Antibody changes at the surface of a bacterial deaminase

The target is a bacterial 2-iminobutanoate/2-iminopropanoate deaminase, an enzyme that clears reactive intermediates of amino acid metabolism. The site is made almost entirely of loops, which present a mix of charged side chains, nonpolar side chains and exposed backbone.

The target sequence is: MKKAVSTNKAPQAIGPYSQGVSFGDLIFTSGQIPVNPASSEIPSGIKEQTKQVLSNISAVLEAAGSSMDKVLKTTVYIKDMNDFAAMNEVYSSFFKEPFPARTTVEVSRLPKDVFVEIEAVAYK

The starting binder is an antibody Fv: VH: QITLKESGPTLVKPTQTLTLTCTVSGFSLTSYPVNWIRQPPGKALEWLGVIFPGGNKLYNAAFMSRLTITKDNSKNQVVLTMNNMDPVDTATYYCARDADFLPFGDFGYWGQGTLVTVSS VL: DIQMTQSPSSLSASVGDRVTITCKASQDILILVAWYQQKPGKAPKLLIYDAKYLQTGVPDRFSGSGYGTDFTFTISSLQPEDIATYFCQQDKKLPPTFGQGTKLEIK

Structure prediction before any mutation:
Amino acid sequence: MKKAVSTNKAPQAIGPYSQGVSFGDLIFTSGQIPVNPASSEIPSGIKEQTKQVLSNISAVLEAAGSSMDKVLKTTVYIKDMNDFAAMNEVYSSFFKEPFPARTTVEVSRLPKDVFVEIEAVAYK
Amino acid sequence: QITLKESGPTLVKPTQTLTLTCTVSGFSLTSYPVNWIRQPPGKALEWLGVIFPGGNKLYNAAFMSRLTITKDNSKNQVVLTMNNMDPVDTATYYCARDADFLPFGDFGYWGQGTLVTVSS
Amino acid sequence: DIQMTQSPSSLSASVGDRVTITCKASQDILILVAWYQQKPGKAPKLLIYDAKYLQTGVPDRFSGSGYGTDFTFTISSLQPEDIATYFCQQDKKLPPTFGQGTKLEIK
């Protein structure tokens, strides 16, 4: 039976979706955009946005009884592939070996025209 | 169709507490946040606060010492309480919801508003 | 708080004219600005979000542009029903803040 994951430490859901969903041992996060959950601020640059996104993912996983070291897969949606190196620098600080599987794709537009959105699949 | 409607007293005396109710239809309070926004006569709109589906709240720092937002999901009601009203708080009070497409802070649905006059 | 300053405060124009209203943010807000129309006695109506995208049902004579701190709202050919006050609003961070408004009248 799937179970919704909710926390005040990540941006609140503002539509018909959950911040995360667990099923058995698996946890799926919604795509996280770089909104600060306390201030609703979106940071101006790709590095600060990547940090905020991954912090939001971490908060959702912690609420589900998981953690970043249990992430199996990430999907990175990036507005401009020329930002990949800067995004990747911050991304690398959130994970340890063995690293999650990863997809990275450039997209034409993200919500609020942000530079990056990331979703994750993890285990408990 | 999404609707929001404000109700409550239209006249309040200084120092009294204002309570306004926003009744919503066409969406669930368990899925969408609701905002309170006011407009003093002839002046700019002022955002007061928001209540999220899970019950978490964020308030404008300028009002947070006297402002409370609560809700009852089963009644489709969001309630604004503002203590210690002053004549400068005279305004039209609106409840509002964001537009449908996952952007934040773009208020696409508004109630008709209710004018609250604060005077002795 | 981020201040939103509109110019002009009031404007008279003829039907068919091109109308331009500007909004300046006190700090960088990326593209995170919305534009609203408000008729007397009515709630605001969202016209444009994220600087340039039209809300559903809004006629294409309305447009917006800008990035950073300087934003422009344009009505390409003014119609009689466009008499209203127009506001910009930022949603870069809390609290969302609104411009003081530009009152638009027909000559």
């Amino acid at each position: 039976m799937k179970k919704a994951v909710s926390t005040n430490k990540a941006p609140q859901a503002i539509g018909p979706y959950s911040q995360g969903v667990s099923f058995g041992d698996l946890i799926f996060t919604s795509g996280q955009i770089p909104v600060n959950p306390a201030s609703s601020e979106i940071p101006s640059g790709i590095k600060e946005q990547t940090k905020q996104v991954l912090s939001n993912i971490s908060a959702v996983l912690e609420a589900a009884g998981s953690s970043m070291d249990k992430v199996l897969k990430t999907t990175v949606y990036i507005k401009d592939m020329n930002d990949f190196a800067a995004m990747n620098e911050v991304y690398s600080s959130f994970f340890k070996e063995p690293f999650p599987a990863r997809t990275t794709v450039e997209v034409s537009r993200l919500p609020k025209d942000v530079f990056v959105e990331i979703e994750a699949v993890a285990y408990k | 169709q999404i609707t929001l409607k404000e109700s409550g007293p239209t006249l309040v005396k200084p120092t009294q507490t204002l309570t306004l109710t926003c009744t919503v239809s066409g969406f669930s309070l368990t899925s969408y946040p609701v905002n309170w926004i006011r407009q003093p006569p002839g002046k700019a709109l002022e955002w007061l606060g928001v209540i999220f589906p899970g019950g978490n709240k964020l308030y404008n720092a300028a009002f947070m010492s006297r402002l409370t937002i609560t809700k009852d999901n089963s009644k489709n009601q969001v309630v604004l309480t503002m203590n210690n009203m002053d004549p400068v708080d005279t305004a039209t009070y609106y409840c509002a919801r964001d537009a449908d497409f996952l952007p934040f802070g773009d208020f696409g649905y508004w109630g008709q508003g209710t004018l609250v006059t604060v005077s002795s | 708080d981020i201040q939103m300053t509109q110019s002009p405060s009031s404007l008279s124009a003829s039907v068919g004219d091109r109308v331009t209203i500007t909004c300046k943010a006190s700090q960088d807000i990326l593209i995170l600005v919305a534009w609203y129309q408000q008729k007397p006695g009515k709630a605001p109506k969202l016209l444009i979000y994220d600087a340039k995208y039209l809300q559903t049902g809004v006629p294409d004579r309305f447009s917006g542009s800008g990035y950073g701190t300087d934003f422009t709202f344009t009505i390409s050919s003014l119609q009689p029903e466009d008499i209203a006050t127009y506001f910009c609003q930022q949603d870069k961070k809390l609290p969302p803040t609104f411009g003081q408004g530009t009152k638009l009248e027909i000559k």

HC and LC mark residues of the binder's heavy and light chains, and residues without either label belong to the target. Numbering runs sequentially along each chain and follows no antibody scheme. All structures and changes in binding described here are computed, and none is measured at the bench.

In the starting model, the heavy chain covers the target loop from Gln12 to Pro16, while the light chain lies along Ser39 to Ser44. The chains meet at Lys112, which forms salt bridges with HC Asp106 and LC Asp91. This design is the current lead until a variant outranks it.

Trial 1 changes HC Phe52 to Glu and LC Lys92 to Ser. Predicted affinity decreases sharply. In the current lead, HC Phe52 in CDR-H2 rests against Gln12 and Ile14, while LC Lys92 in CDR-L3 forms a salt bridge with Glu41 and hydrogen bonds to the Ile42 backbone. The variant cannot be placed reliably on the target. Putting a charge beside Ile14 and removing the partner of Glu41 could each be costly, but the trial cannot separate them.

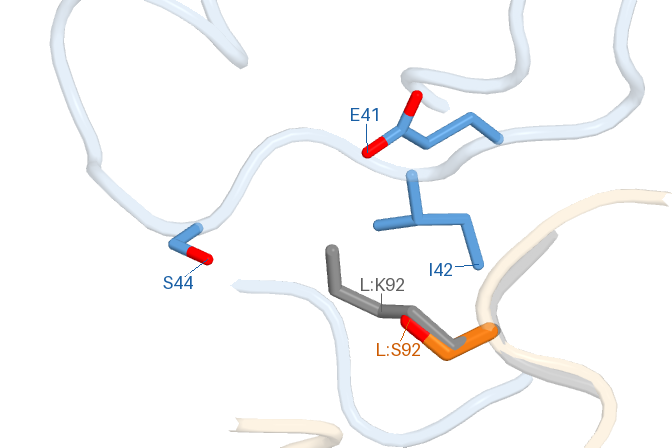
LC Lys92 to Ser, overlaid on the earlier pose near Glu41, Ile42 and Ser44, with the old side chain gray, the new one orange and target residues blue. Here and below, any dashes link polar atoms that lie close in one sampled model; the text counts only contacts that most of the models share.

Trial 2 changes HC Pro53 to Thr in CDR-H2, which is predicted to diminish binding greatly. The proline only grazes Ala13, and the threonine variant has no dependable bound model. So small a contact hardly explains the loss; the rigid proline ring may instead hold the loop in shape.

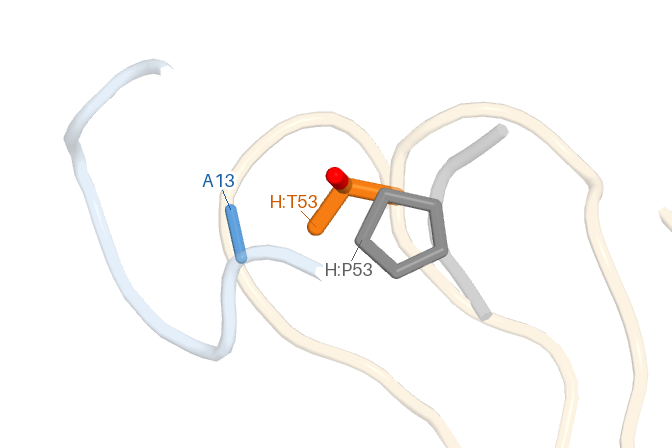
HC Pro53 to Thr, beside Ala13.

Trial 3 combines HC Pro53 to Ala with LC Asp50 to Tyr. Predicted affinity again decreases steeply. LC Asp50 in CDR-L2 sits at the fringe of Arg109 and Lys112, so tyrosine replaces a complementary charge with a bulky ring. The new contacts are too uncertain to read, and trial 2 suggests that losing the proline could be enough by itself.

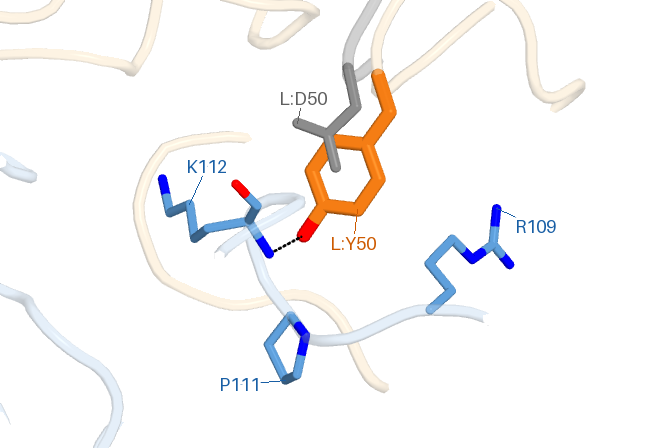
LC Asp50 to Tyr, with Arg109, Pro111 and Lys112.

Trial 4 changes HC Asp106 to Lys in CDR-H3, and the result is a large decrease in predicted affinity. The aspartate pairs with Lys112. No trustworthy pose emerges for the variant, but the likely problem is that attraction gives way to repulsion between like charges.

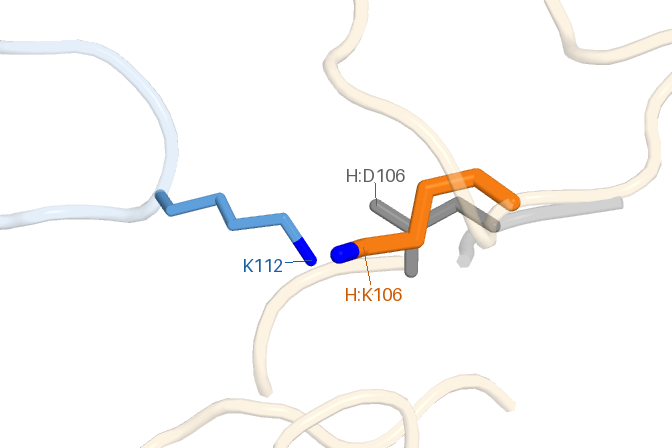
HC Asp106 to Lys, beside Lys112.

Trial 5 changes HC Ser31 to His in CDR-H1. Predicted affinity is essentially unchanged. Both residues make the same backbone hydrogen bond with the Gly15 backbone, which probably explains why this exchange of side chains matters little. The starting design remains the current lead.

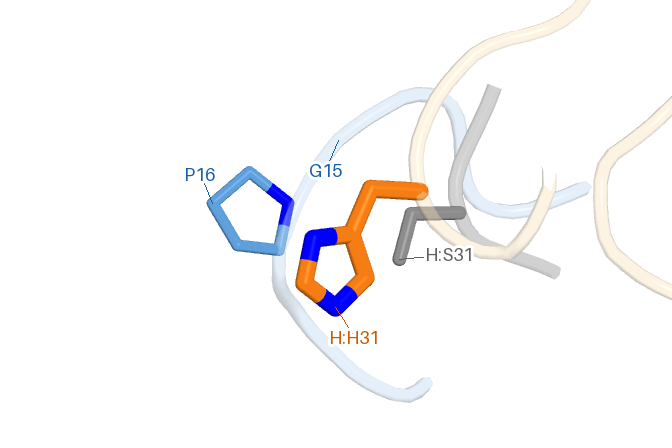
HC Ser31 to His, near Gly15 and Pro16.

Trial 6 changes HC Pro103 to Glu in CDR-H3 and is predicted to boost binding. The proline simply lies against Lys112; glutamate keeps that contact and adds a hydrogen bond to the Lys112 backbone. Its neighbours also engage, with HC Phe101 meeting Gly15 and Pro16 and HC Leu102 meeting Pro111. Proline restricts the backbone and lacks an amide hydrogen, so replacing it may let this loop settle closer to the target. The variant becomes the current lead.

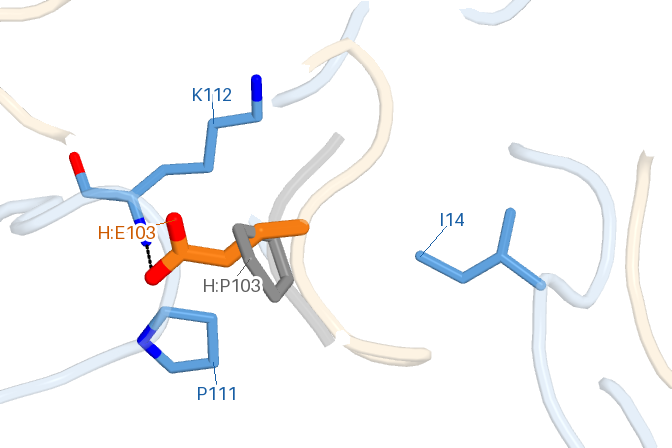
HC Pro103 to Glu, with Ile14, Pro111 and Lys112.

Trial 7 pairs HC Leu58 to Lys with LC Ile31 to Val. Predicted affinity increases. In CDR-H2, the leucine only brushes Pro37, Ala38 and Ser40, whereas lysine hydrogen bonds to the backbone of Pro37 and Ala38. A long side chain ending in an amino group is well suited to exposed carbonyls. In CDR-L1, valine contacts Asp113 just as isoleucine does. The new bonds are an appealing explanation, but this trial alone cannot assign the credit. Both changes enter the current lead.

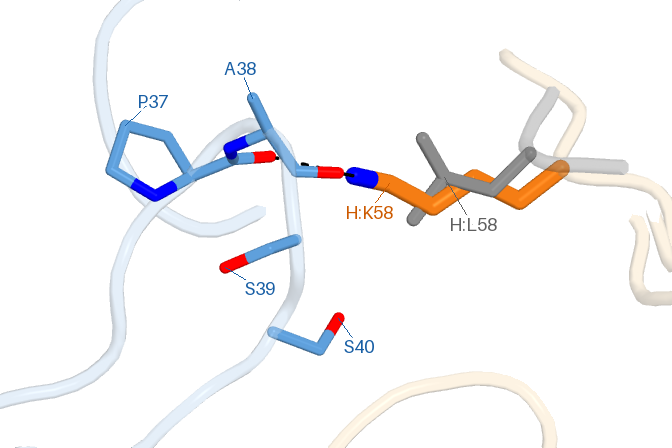
HC Leu58 to Lys, alongside Pro37, Ala38, Ser39 and Ser40.

Trial 8 returns HC Glu103 to Pro and changes LC Leu30 to Asn. The pair is predicted to diminish binding severely. In the current lead, HC Glu103 bonds to the Lys112 backbone and LC Leu30 in CDR-L1 leans on Ser44; the variant's position is unresolved. Undoing trial 6 plausibly accounts for some of the loss, and the more polar asparagine may add to it.

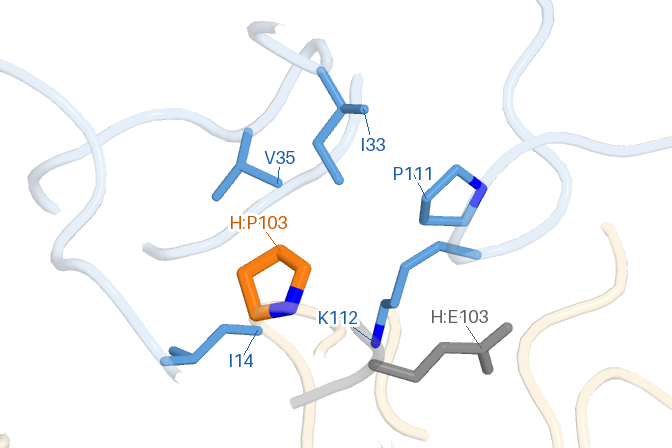
HC Glu103 to Pro, overlaid on the earlier pose, with Ile14, Ile33, Val35, Pro111 and Lys112.

Trial 9 changes LC Asp28 to Thr and LC Leu32 to Phe, both in CDR-L1. Predicted affinity decreases by a wide margin. LC Asp28 scarcely reaches Ser44, while LC Leu32 fits against Ile42 and Lys112. A phenyl ring may be too large for that space, although paired changes and the lack of a reliable pose leave this a guess.

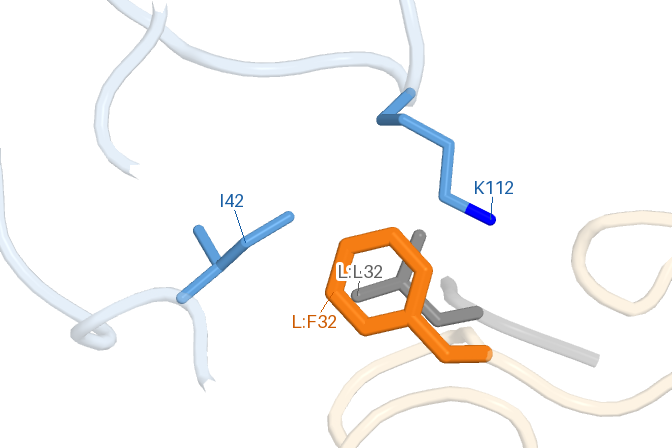
LC Leu32 to Phe, with Ile42 and Lys112.

Trial 10 changes LC Leu30 to His and LC Tyr53 to Glu, and predicted affinity decreases. Histidine fails to keep the leucine's contact with Ser44. In CDR-L2, glutamate stays against Arg109 as tyrosine does and adds a salt bridge, and HC Glu103 and LC Asp50 also pair with that arginine. Meanwhile, LC Lys92 loses its backbone-to-backbone bond with Ile42. Salt bridges carry a cost in displaced water, and here they apparently fail to offset what is lost.

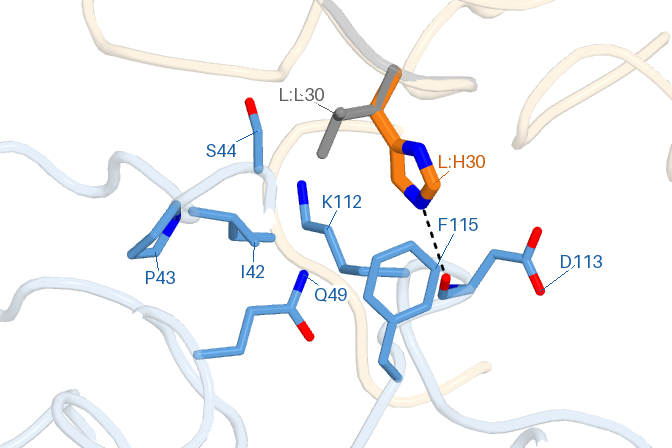
LC Leu30 to His, with Ile42, Pro43, Ser44, Gln49, Lys112, Asp113 and Phe115.

Trial 11 returns LC Val31 to Ile, which is predicted to diminish binding. Both side chains lie against Asp113, so the contacts do not explain the difference. The reversal does isolate one change from trial 7: the smaller valine contributes in its own right, while the share of HC Lys58 remains unknown. Valine stays.

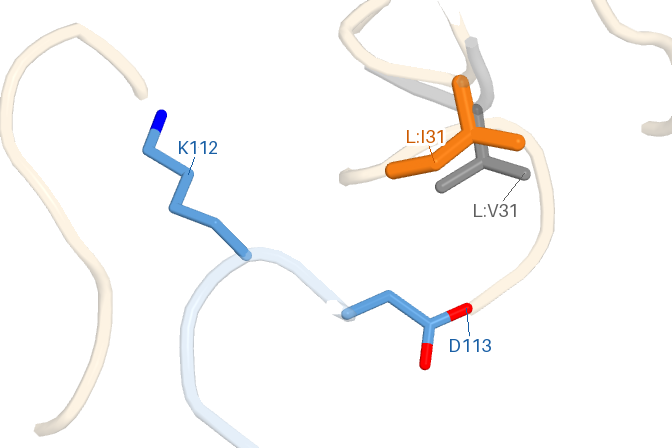
LC Val31 to Ile, near Lys112 and Asp113.

Trial 12 changes HC Ser31 to Leu and LC Lys92 to Leu. A large decrease in predicted affinity follows. HC Leu31 preserves the bond to Gly15 and the contact with Pro16. LC Leu92 still touches Glu41 and Ile42, but without the salt bridge or hydrogen bonds. Heavy chain contacts with Gln12, Ala13 and Ile14 are also lost, though LC Asp50 gains a salt bridge to Arg109. Suspicion falls mainly on the missing lysine.

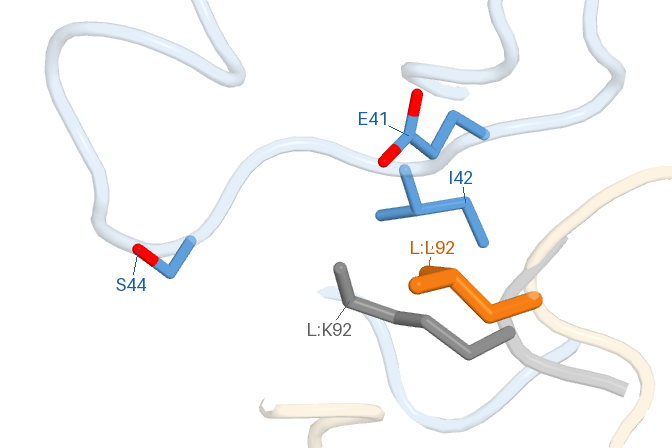
LC Lys92 to Leu, with Glu41, Ile42 and Ser44.

Trial 13 changes only LC Lys92 to Thr. It is predicted to diminish binding greatly. A backbone hydrogen bond with Glu41 replaces the lysine's salt bridge and its bonds to Ile42, and HC Phe52 loses contact with Ile14. Neighbouring LC Lys93 takes over the pairing with Glu41 without rescuing the design. This suggests that a nearby positive charge is insufficient, and that LC Lys92 matters because it also secures the Ile42 backbone.

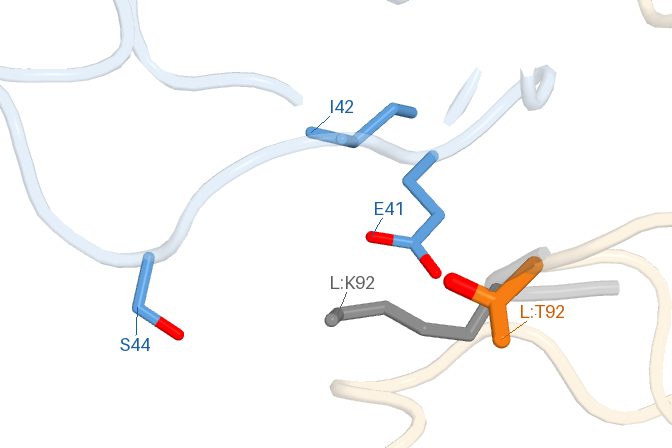
LC Lys92 to Thr, with Glu41, Ile42 and Ser44.

Trial 14 changes HC Asn56 to Glu in CDR-H2, and predicted affinity holds about level. Asparagine rests on Gln12; the longer glutamate also hydrogen bonds to it and reaches Asn8. These polar groups may be served just as well by water. The change is not carried forward.

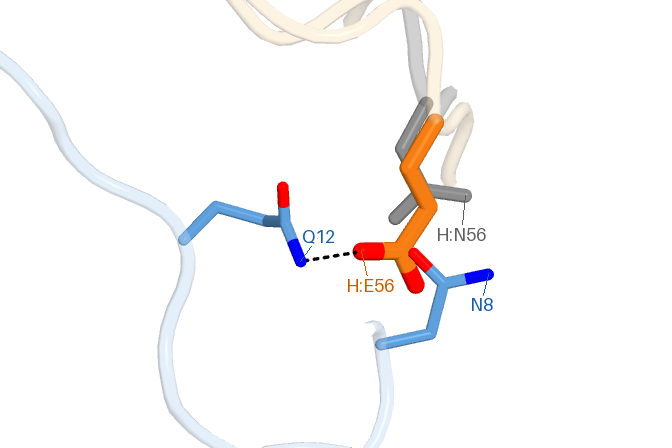
HC Asn56 to Glu, near Asn8 and Gln12.

Trial 15 changes HC Phe104 to Ser in CDR-H3, with no appreciable effect on predicted affinity. Phenylalanine lies against Ile14 and bonds through its backbone to Lys112, whereas serine hardly reaches either. HC Glu103 gives up its bond to the Lys112 backbone and gains contacts with Ile14 and Ile33, so rearrangement of the loop may compensate. The current lead keeps phenylalanine.

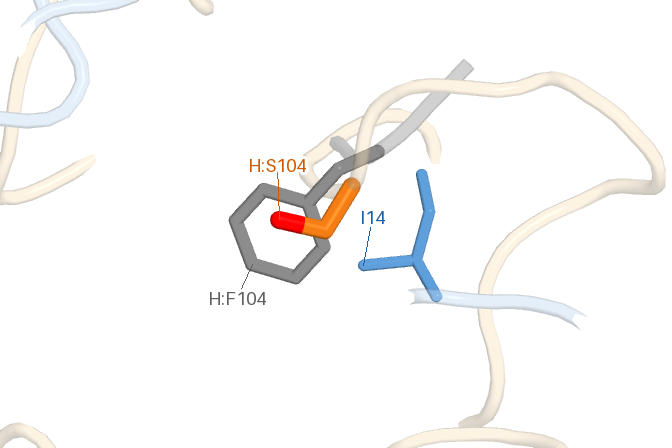
HC Phe104 to Ser, beside Ile14.

Trial 16 changes LC Pro96 to Phe in CDR-L3. Predicted affinity increases. Neither residue makes a persistent contact with the target, but HC Leu102 now settles against Ile14. The effect is probably indirect: this part of CDR-L3 typically lies where the antibody chains meet, and a larger ring could support CDR-H3. This variant becomes the current lead.

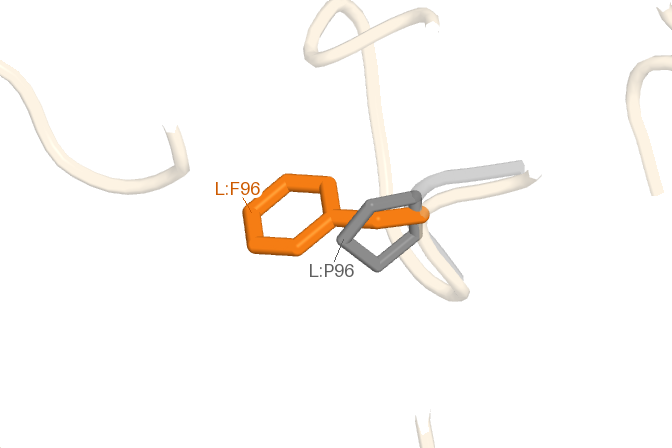
LC Pro96 to Phe, with no target residue close enough to be drawn.

Trial 17 changes HC Pro33 to Leu and HC Phe104 to Gln. Together they are predicted to diminish binding. In CDR-H1, leucine keeps the proline's contact with Ile14. Glutamine retains the backbone bond to Lys112 but trades contact with Ile14 for a hydrogen bond to Ser40, and HC Asn56 gains one to Gln12. Since serine is tolerated in place of HC Phe104, loss of the ring alone is an unconvincing cause. An altered CDR-H1 shape or a poorly suited glutamine could be responsible, and neither change is kept.

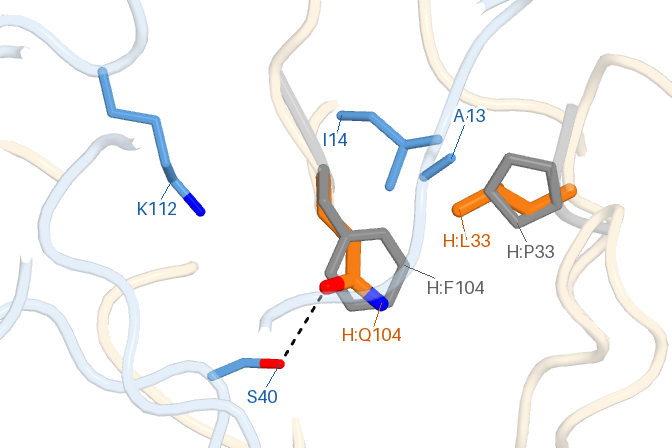
HC Phe104 to Gln and HC Pro33 to Leu, with Ala13, Ile14, Ser40 and Lys112.

The best design overall is that of trial 16, which carries HC Leu58 to Lys, HC Pro103 to Glu, LC Ile31 to Val and LC Pro96 to Phe. Its predicted binding is far better than that of the start, and its interface is modelled with confidence.

Its sequence is: VH: QITLKESGPTLVKPTQTLTLTCTVSGFSLTSYPVNWIRQPPGKALEWLGVIFPGGNKKYNAAFMSRLTITKDNSKNQVVLTMNNMDPVDTATYYCARDADFLEFGDFGYWGQGTLVTVSS VL: DIQMTQSPSSLSASVGDRVTITCKASQDILVLVAWYQQKPGKAPKLLIYDAKYLQTGVPDRFSGSGYGTDFTFTISSLQPEDIATYFCQQDKKLPFTFGQGTKLEIK

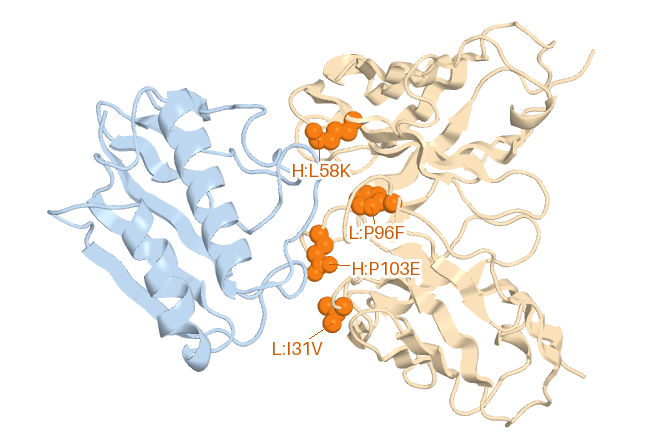
The whole final complex, with the target pale blue, the binder pale orange and side chains that differ from the start as orange spheres.

Against this target, the predictions favor a binder that complements the loop charges and bonds to exposed backbone. The clearest side chain preference is LC Lys92, which engages both Glu41 and Ile42. Around Lys112, they favor acidic residues: LC Asp91 supplies a salt bridge, HC Glu103 bonds to the backbone, and HC Asp106 is preferred over lysine, although its starting salt bridge is not evident in the final model. Ile14 is covered by the nonpolar HC Pro33, HC Phe52, HC Leu102 and HC Phe104, the last of which can give way to serine. HC Lys58 reaches the backbone of Pro37 and Ala38, though its separate benefit is not established.

The predictions also favor residues that seem to act through fit and loop shape: proline at HC 53, the compact valine at LC 31 and phenylalanine at LC 96. They argue against a positive charge at HC 106, shorter neutral side chains at LC 92 and proline at HC 103, and more tentatively against extra bulk at LC 32. Added salt bridges and hydrogen bonds do not by themselves ensure higher predicted affinity, particularly when the backbone pairing with Ile42 is lost along the way.